# Nanobody substitutions at a mixed polar and nonpolar site on thymidylate kinase

The site on the probable thymidylate kinase of Methanosphaera cuniculi posed a problem of mixed chemistry. Acidic and basic side chains lay among aromatic and aliphatic ones, on helices and adjoining loops. A binder had to cover the nonpolar groups while providing partners for the charges and polar groups it shielded from water. All structures and binding effects reported here, however plausible, were computed and not measured.

Target sequence: MYIVLEGIDGSGKSTQIQLLKENLENKGYNVTIVEEPTDSDIGRIIRERLKDPEAVEKVHQIINALLFAADRLTHKKLIDDVKHDPENIIISDRSYLSSIAYQNDDVITTQWIEIINKYMPKPDLTILLDINEKEALKRCADDVSEAFEYEEFLKITREKYLKLSEFAQMKRVDASLNRTKLQDKILGIIYEELDI

Starting nanobody (VHH) sequence: QVQLVESGGGLVQAGGSLRLSCAASGYTLSTKDVGWFRQAPGKEREGVAAMLGSNGNTLYADSVKGRFTISRDKGKNTVYLQMDSLKPEDTATYYCAALLLGLSFKEAGQWGQGTQVTVSS

Residues were numbered sequentially along each chain, not by an antibody scheme. In the starting model, binder Phe37, Ala50, Leu59 and Phe105 packed around target Phe167, and binder Asp33 formed a salt bridge with target Lys163. CDR2 lay along the target from Asn104 to Gln111, while framework Asp62 and Lys65 paired with target Lys122 and Glu114, respectively. Each round tested a variant of the current lead, the best design up to that point.

## Round 1: Asn55Met

The Asn55Met variant gave a large gain in predicted affinity and became the current lead. In CDR2, Asn55 had packed against target Asp106 and hydrogen-bonded to its backbone. Methionine kept the packing without the bond. The contacts alone did not explain the gain, although a nonpolar side chain may have covered this loop at a lower cost in shed water than an amide.

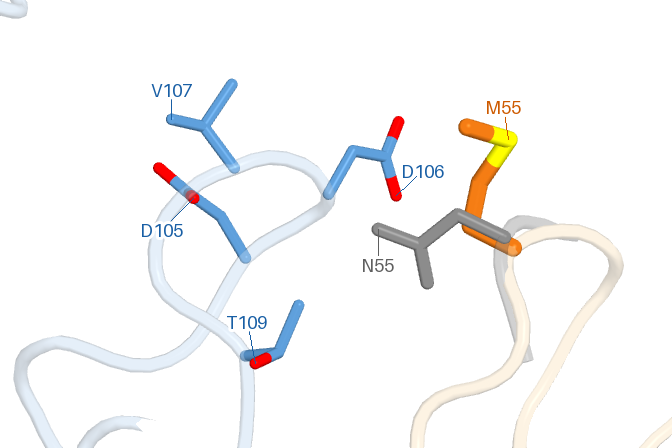
Asn55Met beside target Asp105, Asp106 and Thr109, with the old side chain in gray, the new one in orange and target residues in blue. Only one of the repeated predictions is pictured each time, with dashes for its possible hydrogen bonds; some don't hold up in repeat predictions, and the text doesn't count them.

## Round 2: Ser104Arg

The Ser104Arg variant was predicted to bind far less avidly than the current lead and was discarded. Binder Ser104, in CDR3, had only grazed target Glu166. Arginine might in principle have paired with that carboxylate, but no reliable binding pose emerged. Its long side chain may have been too large for the space beside the target helix.

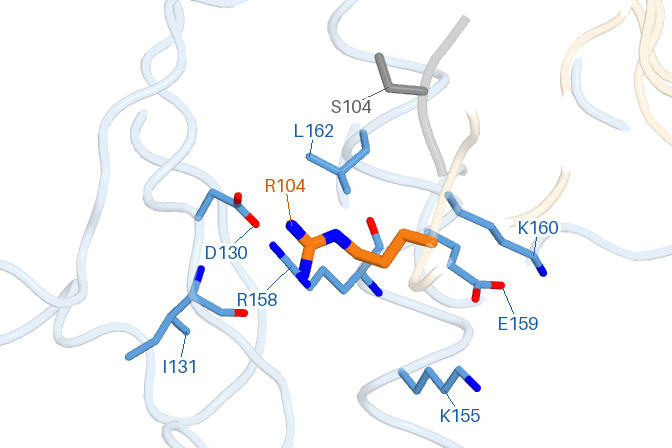
Ser104Arg overlaid on the earlier pose, near target Arg158, Glu159 and Leu162.

## Round 3: Leu103Ile

Leu103Ile sharply reduced modelled binding and was not retained. Leu103 in CDR3 had rested against target Glu159 and Leu162, whereas the isoleucine variant could not be placed on the target with confidence. Both residues are nonpolar and equal in size, so the likely cause was shape: isoleucine branches closer to the backbone, which can alter packing and loop conformation.

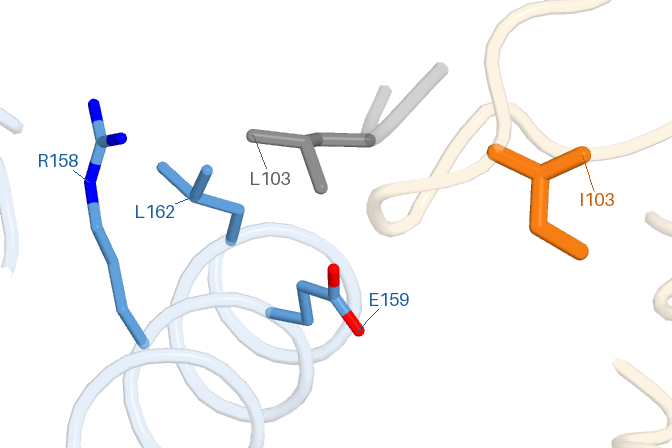
Leu103Ile overlaid on the earlier pose, near target Arg158, Glu159 and Leu162.

## Round 4: Ala108Gly

The Ala108Gly substitution greatly lowered predicted affinity and was rejected. Ala108 in CDR3 had made no persistent contact with the target, so no direct interaction accounted for the loss of a dependable pose. Glycine allows more backbone freedom and may have loosened the loop.

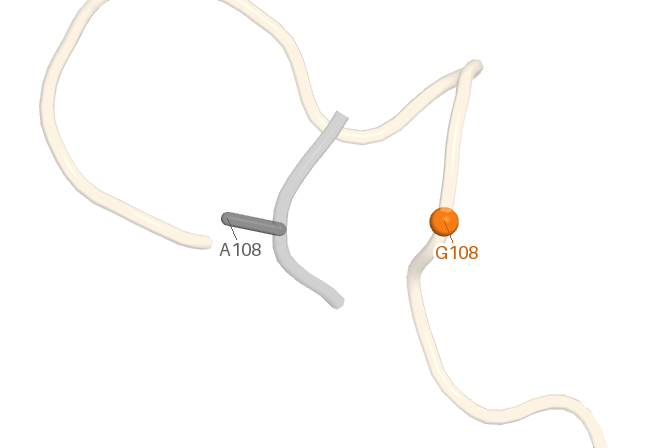
Ala108Gly overlaid on the earlier pose, with no target residue near enough to be drawn.

## Round 5: Phe105Tyr

Phe105Tyr appeared strongly unfavorable to predicted binding and was set aside. Phe105 in CDR3 had packed against target Glu166 and Phe167, with its backbone hydrogen-bonded to Glu166. With tyrosine, the model of the complex became uncertain. The added hydroxyl may have lacked either room or a polar partner in this aromatic contact.

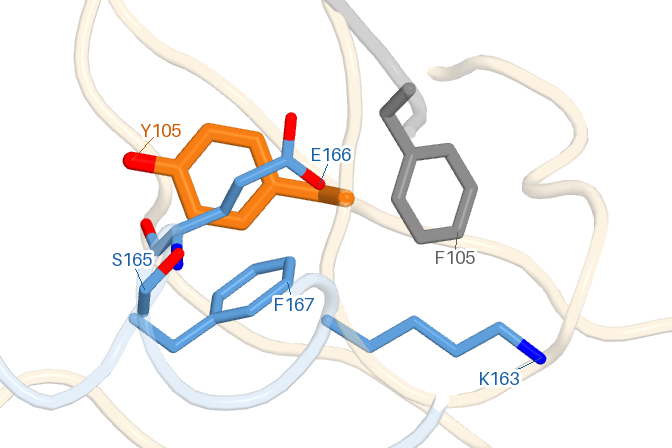
Phe105Tyr overlaid on the earlier pose, near target Lys163, Glu166 and Phe167.

## Round 6: Gly35Met

The binder was changed by Gly35Met, and a severe impairment of binding was predicted, so the lead was unchanged. Gly35 in CDR1 had made only marginal contact with target Phe167. Methionine offered more nonpolar surface, yet the variant had no well-defined pose. The absence of a side chain here may have left room for the target's ring.

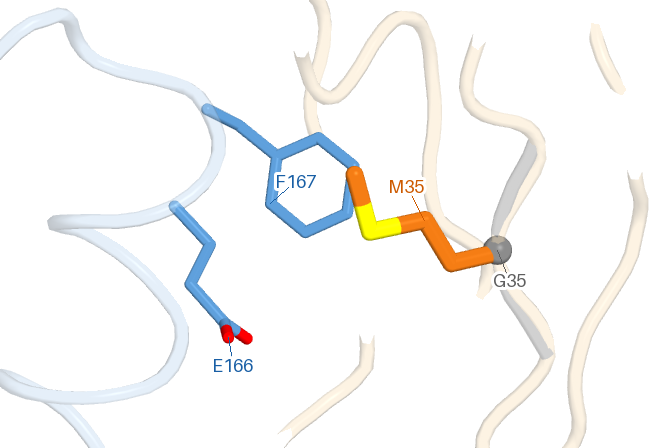
Gly35Met overlaid on the earlier pose, near target Glu166 and Phe167.

## Round 7: Leu99Phe

The Leu99Phe variant showed a large loss of predicted affinity and was dropped. In the current lead, Leu99 of CDR3 lightly brushed target Lys163. The phenylalanine variant gave no trustworthy complex, possibly because the rigid ring crowded the lysine and its salt bridge with binder Asp33.

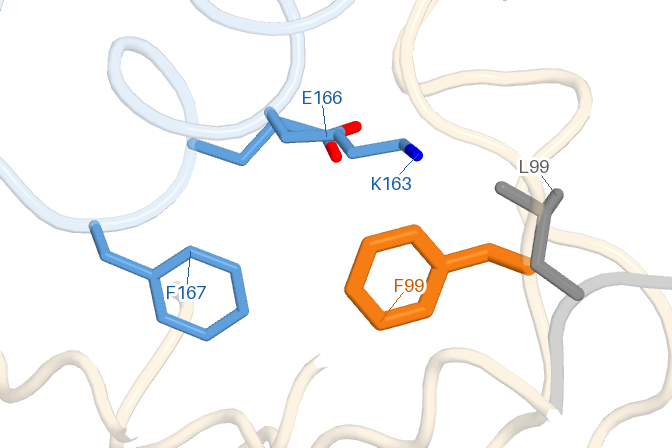
Leu99Phe overlaid on the earlier pose, near target Lys163, Glu166 and Phe167.

## Round 8: Ser54Lys + Gly56Ser

The Ser54Lys + Gly56Ser variant was expected to bind more avidly than the current lead, and both CDR2 substitutions were carried forward. Ser54 had had no stable target contact, whereas Lys54 packed against target Asp106, placing a basic residue beside an acidic loop.

Binder Gly56 had hydrogen-bonded through its backbone to target Gln111, while Ser56 only skimmed Thr109 and Gln111. The backbone of binder Thr58 gained a bond to Gln111, and binder Asn57 stopped packing against target Thr110. The loop thus seemed to have resettled, and neither substitution could be credited alone.

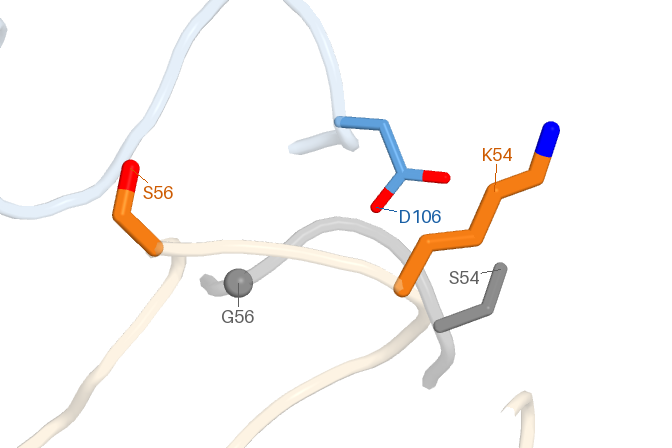
Ser54Lys + Gly56Ser beside target Asp106.

## Round 9: Gly53Ser

Gly53Ser reduced modelled binding and was not kept. Neither residue at this CDR2 position contacted the target consistently. However, binder Lys54 lost its packing against target Asp106, and hydrogen bonds disappeared between the binder Tyr60 backbone and target Gln169 and between binder Ser104 and target Glu166. Glycine may have permitted a loop conformation that seated the wider interface better.

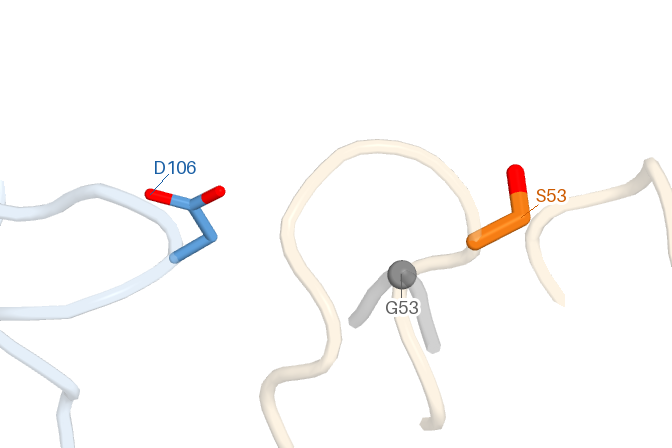
Gly53Ser near target Asp106.

## Round 10: Lys106Glu

The Lys106Glu substitution lowered predicted affinity and was rejected. Binder Lys106, in CDR3, had packed against target Glu166 and hydrogen-bonded to it through the backbone. Glutamate preserved the bond but lost the packing and brought like charges together, so repulsion was a likely cause. The contacts of binder Lys54, Tyr60 and Ser104 that had vanished in round 9 were lost here too.

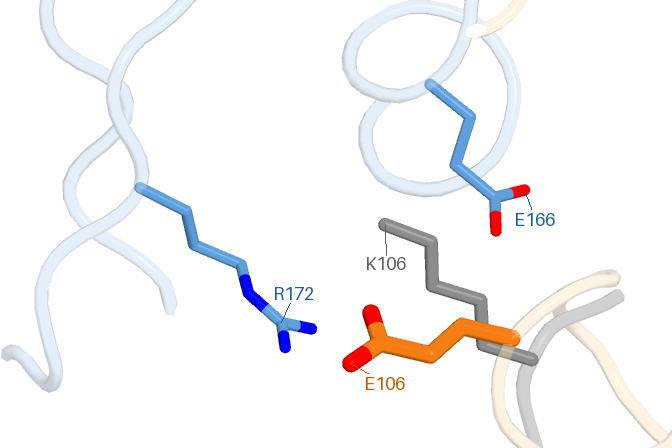
Lys106Glu near target Glu166 and Arg172.

## Round 11: Thr58Ile + Leu59Ser

Thr58Ile + Leu59Ser appeared highly unfavorable to computed binding, and the lead stood. In CDR2, Thr58 had hydrogen-bonded to target Gln111 through its side chain and to Thr110 and Gln111 through its backbone. Leu59 had packed against target Leu164, Phe167 and Gln169. The variant, which had no credible pose, removed a hydroxyl from a polar contact and put one into a largely nonpolar contact. Either mismatch could have been responsible.

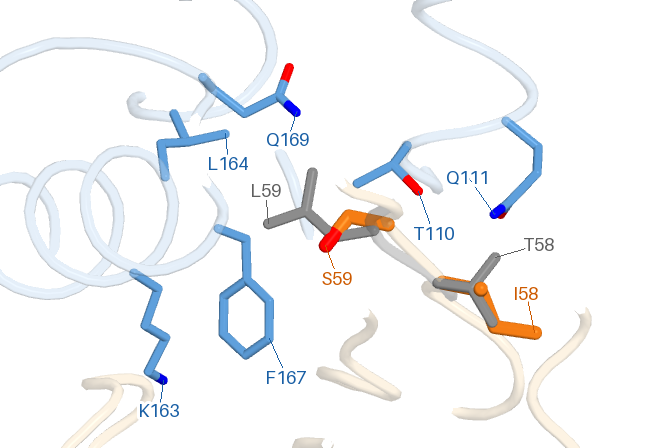
Thr58Ile + Leu59Ser overlaid on the earlier pose, near target Thr110, Gln111, Leu164, Phe167 and Gln169.

## Round 12: Asp33Arg + Asn57Gln

The binder was changed by Asp33Arg + Asn57Gln, and predicted binding fell steeply, so neither was adopted. Asp33 in CDR1 had formed the salt bridge with target Lys163. Asn57 in CDR2 had hydrogen-bonded to target Asn104 and the Thr110 backbone. No convincing pose remained. Arginine would have set a positive charge against the lysine, and glutamine may have overreached the asparagine's partners, but these effects could not be separated.

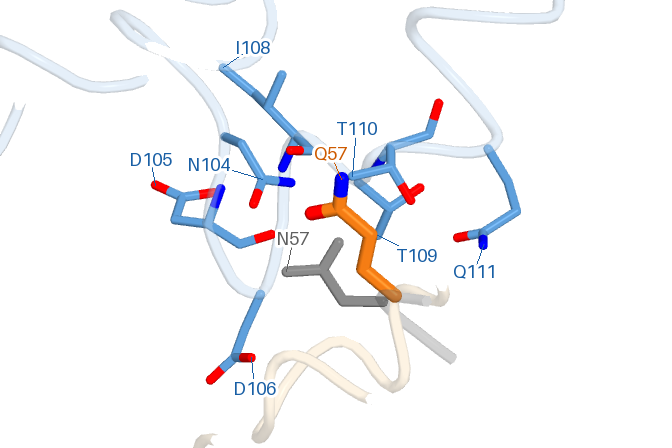
Asn57Gln overlaid on the earlier pose, near target Asn104, Thr109, Thr110 and Gln111.

## Round 13: Asp33Ser

The Asp33Ser variant suffered a large loss of predicted affinity and was discarded. Serine, short and neutral, could not replace the salt bridge to target Lys163, and the binder's placement became unreliable. This single substitution suggested that the negative charge mattered in itself, even when no opposing charge was introduced.

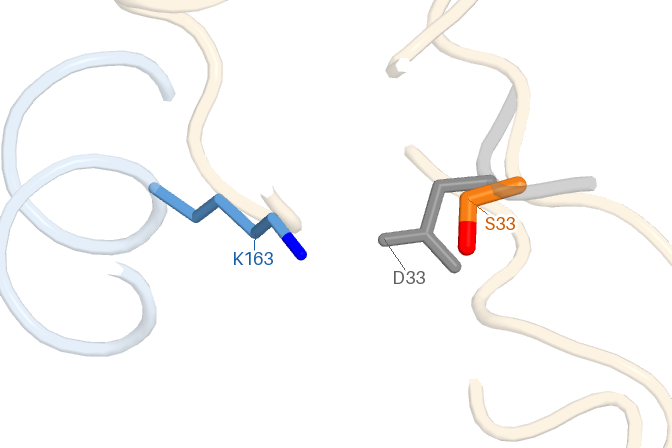
Asp33Ser overlaid on the earlier pose, near target Lys163.

## Round 14: Ser56Tyr + Asn57His

The Ser56Tyr + Asn57His variant was predicted to bind much less avidly than the current lead and was not pursued. Binder Ser56 had lightly met target Thr109 and Gln111, while Asn57 had supplied the hydrogen bonds to target Asn104 and Thr110. With rings at both positions, no pose was established. Crowding or disrupted hydrogen bonding could have contributed, and neither substitution was tested alone.

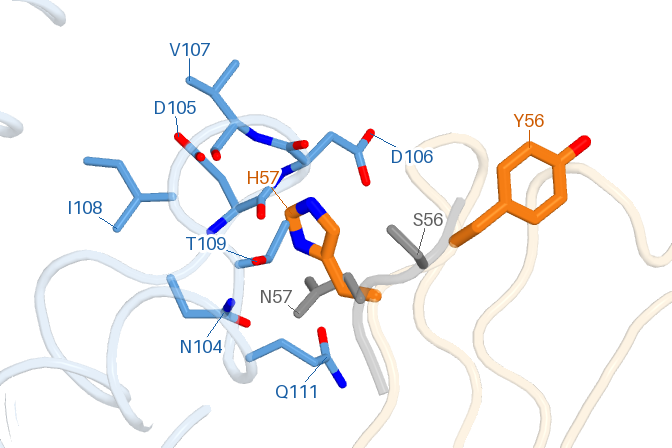
Ser56Tyr + Asn57His overlaid on the earlier pose, near target Asn104, Asp106, Thr109 and Gln111.

## Round 15: Asp33Glu

Asp33Glu improved modelled binding, and the variant became the current lead. Glutamate retained the salt bridge with target Lys163, so the contacts showed no new interaction to explain the gain. The extra methylene may have let the carboxylate meet the lysine with better geometry. Together with the arginine and serine variants, this pointed to a preference for an acid at position 33.

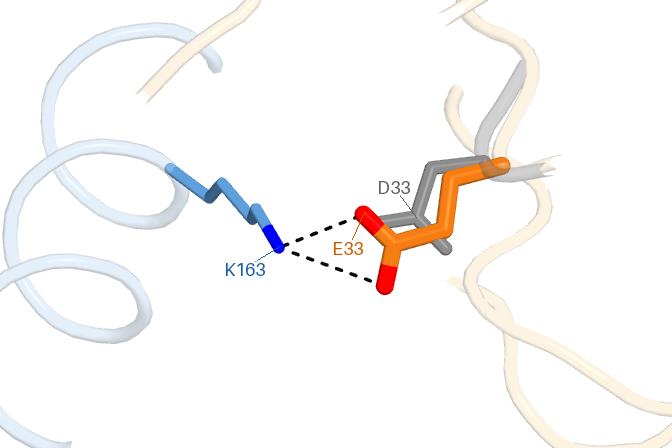
Asp33Glu beside target Lys163.

## Round 16: Gly35Met

The Gly35Met substitution, applied to the updated lead, again greatly reduced predicted affinity and was rejected. This time a pose was obtained, and Met35 packed against target Glu166 and Phe167, where glycine had only grazed Phe167. Binder Glu33 gained packing against target Lys163, as did binder Leu59 against target Thr110.

However, binder Phe37 lost contact with target Phe167, and both the Leu59 packing and the Tyr60 backbone bond to target Gln169 were lost. Methionine appeared to make its contacts by displacing better ones, consistent with the lack of space inferred in round 6.

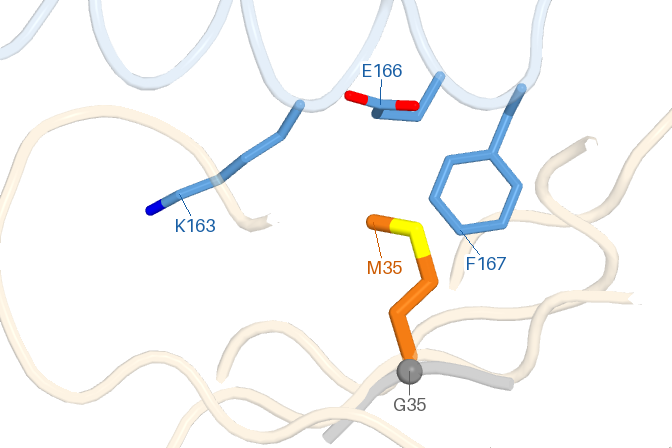
Gly35Met beside target Lys163, Glu166 and Phe167.

## Final design

The best design was the round 15 lead, Asp33Glu + Ser54Lys + Asn55Met + Gly56Ser. It was predicted to bind far better than the starting nanobody, with a confidently modelled interface.

Final sequence: QVQLVESGGGLVQAGGSLRLSCAASGYTLSTKEVGWFRQAPGKEREGVAAMLGKMSNTLYADSVKGRFTISRDKGKNTVYLQMDSLKPEDTATYYCAALLLGLSFKEAGQWGQGTQVTVSS

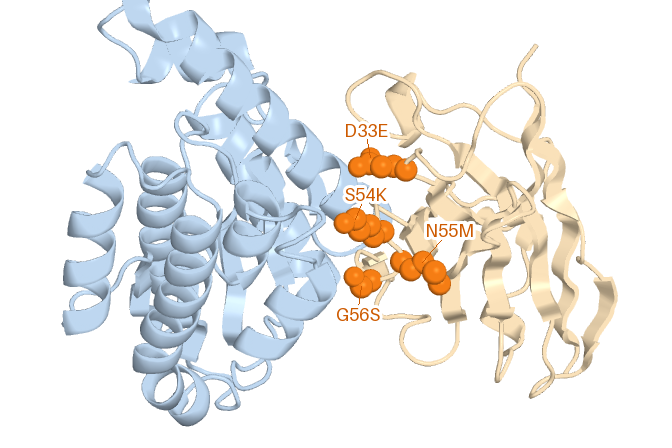
The whole final complex, with the target in pale blue, the binder in pale orange and the side chains that differ from the start as orange spheres.

## What the target wants from a binder

The predictions favored a close-fitting nonpolar pocket for target Phe167, formed by binder Phe37, Ala50, Leu59 and Phe105, with Gly35 leaving space. Target Lys163 called for an acid at binder position 33, preferably glutamate. Target Glu166 was held by hydrogen bonds from binder Ser104 and the backbones of Gly47, Phe105 and Lys106, and lysine suited position 106 better than glutamate. The framework salt bridges from Asp62 to target Lys122 and Lys65 to target Glu114 persisted but were never varied.

In CDR2, the models favored Met55 and the pair Lys54 and Ser56, with the lysine lying against target Asp106. The compact polar residues Asn57 and Thr58 bonded to the target's Asn104, Thr110 and Gln111, although they were only ever replaced alongside other residues.

The predictions disfavored extra bulk at binder positions 35, 99 and 104, a hydroxyl on Phe105, isoleucine in place of Leu103, loss of the acid at position 33 and a negative charge facing target Glu166. They also favored keeping Gly53 and Ala108, which made no lasting target contact but may have shaped the loops that did.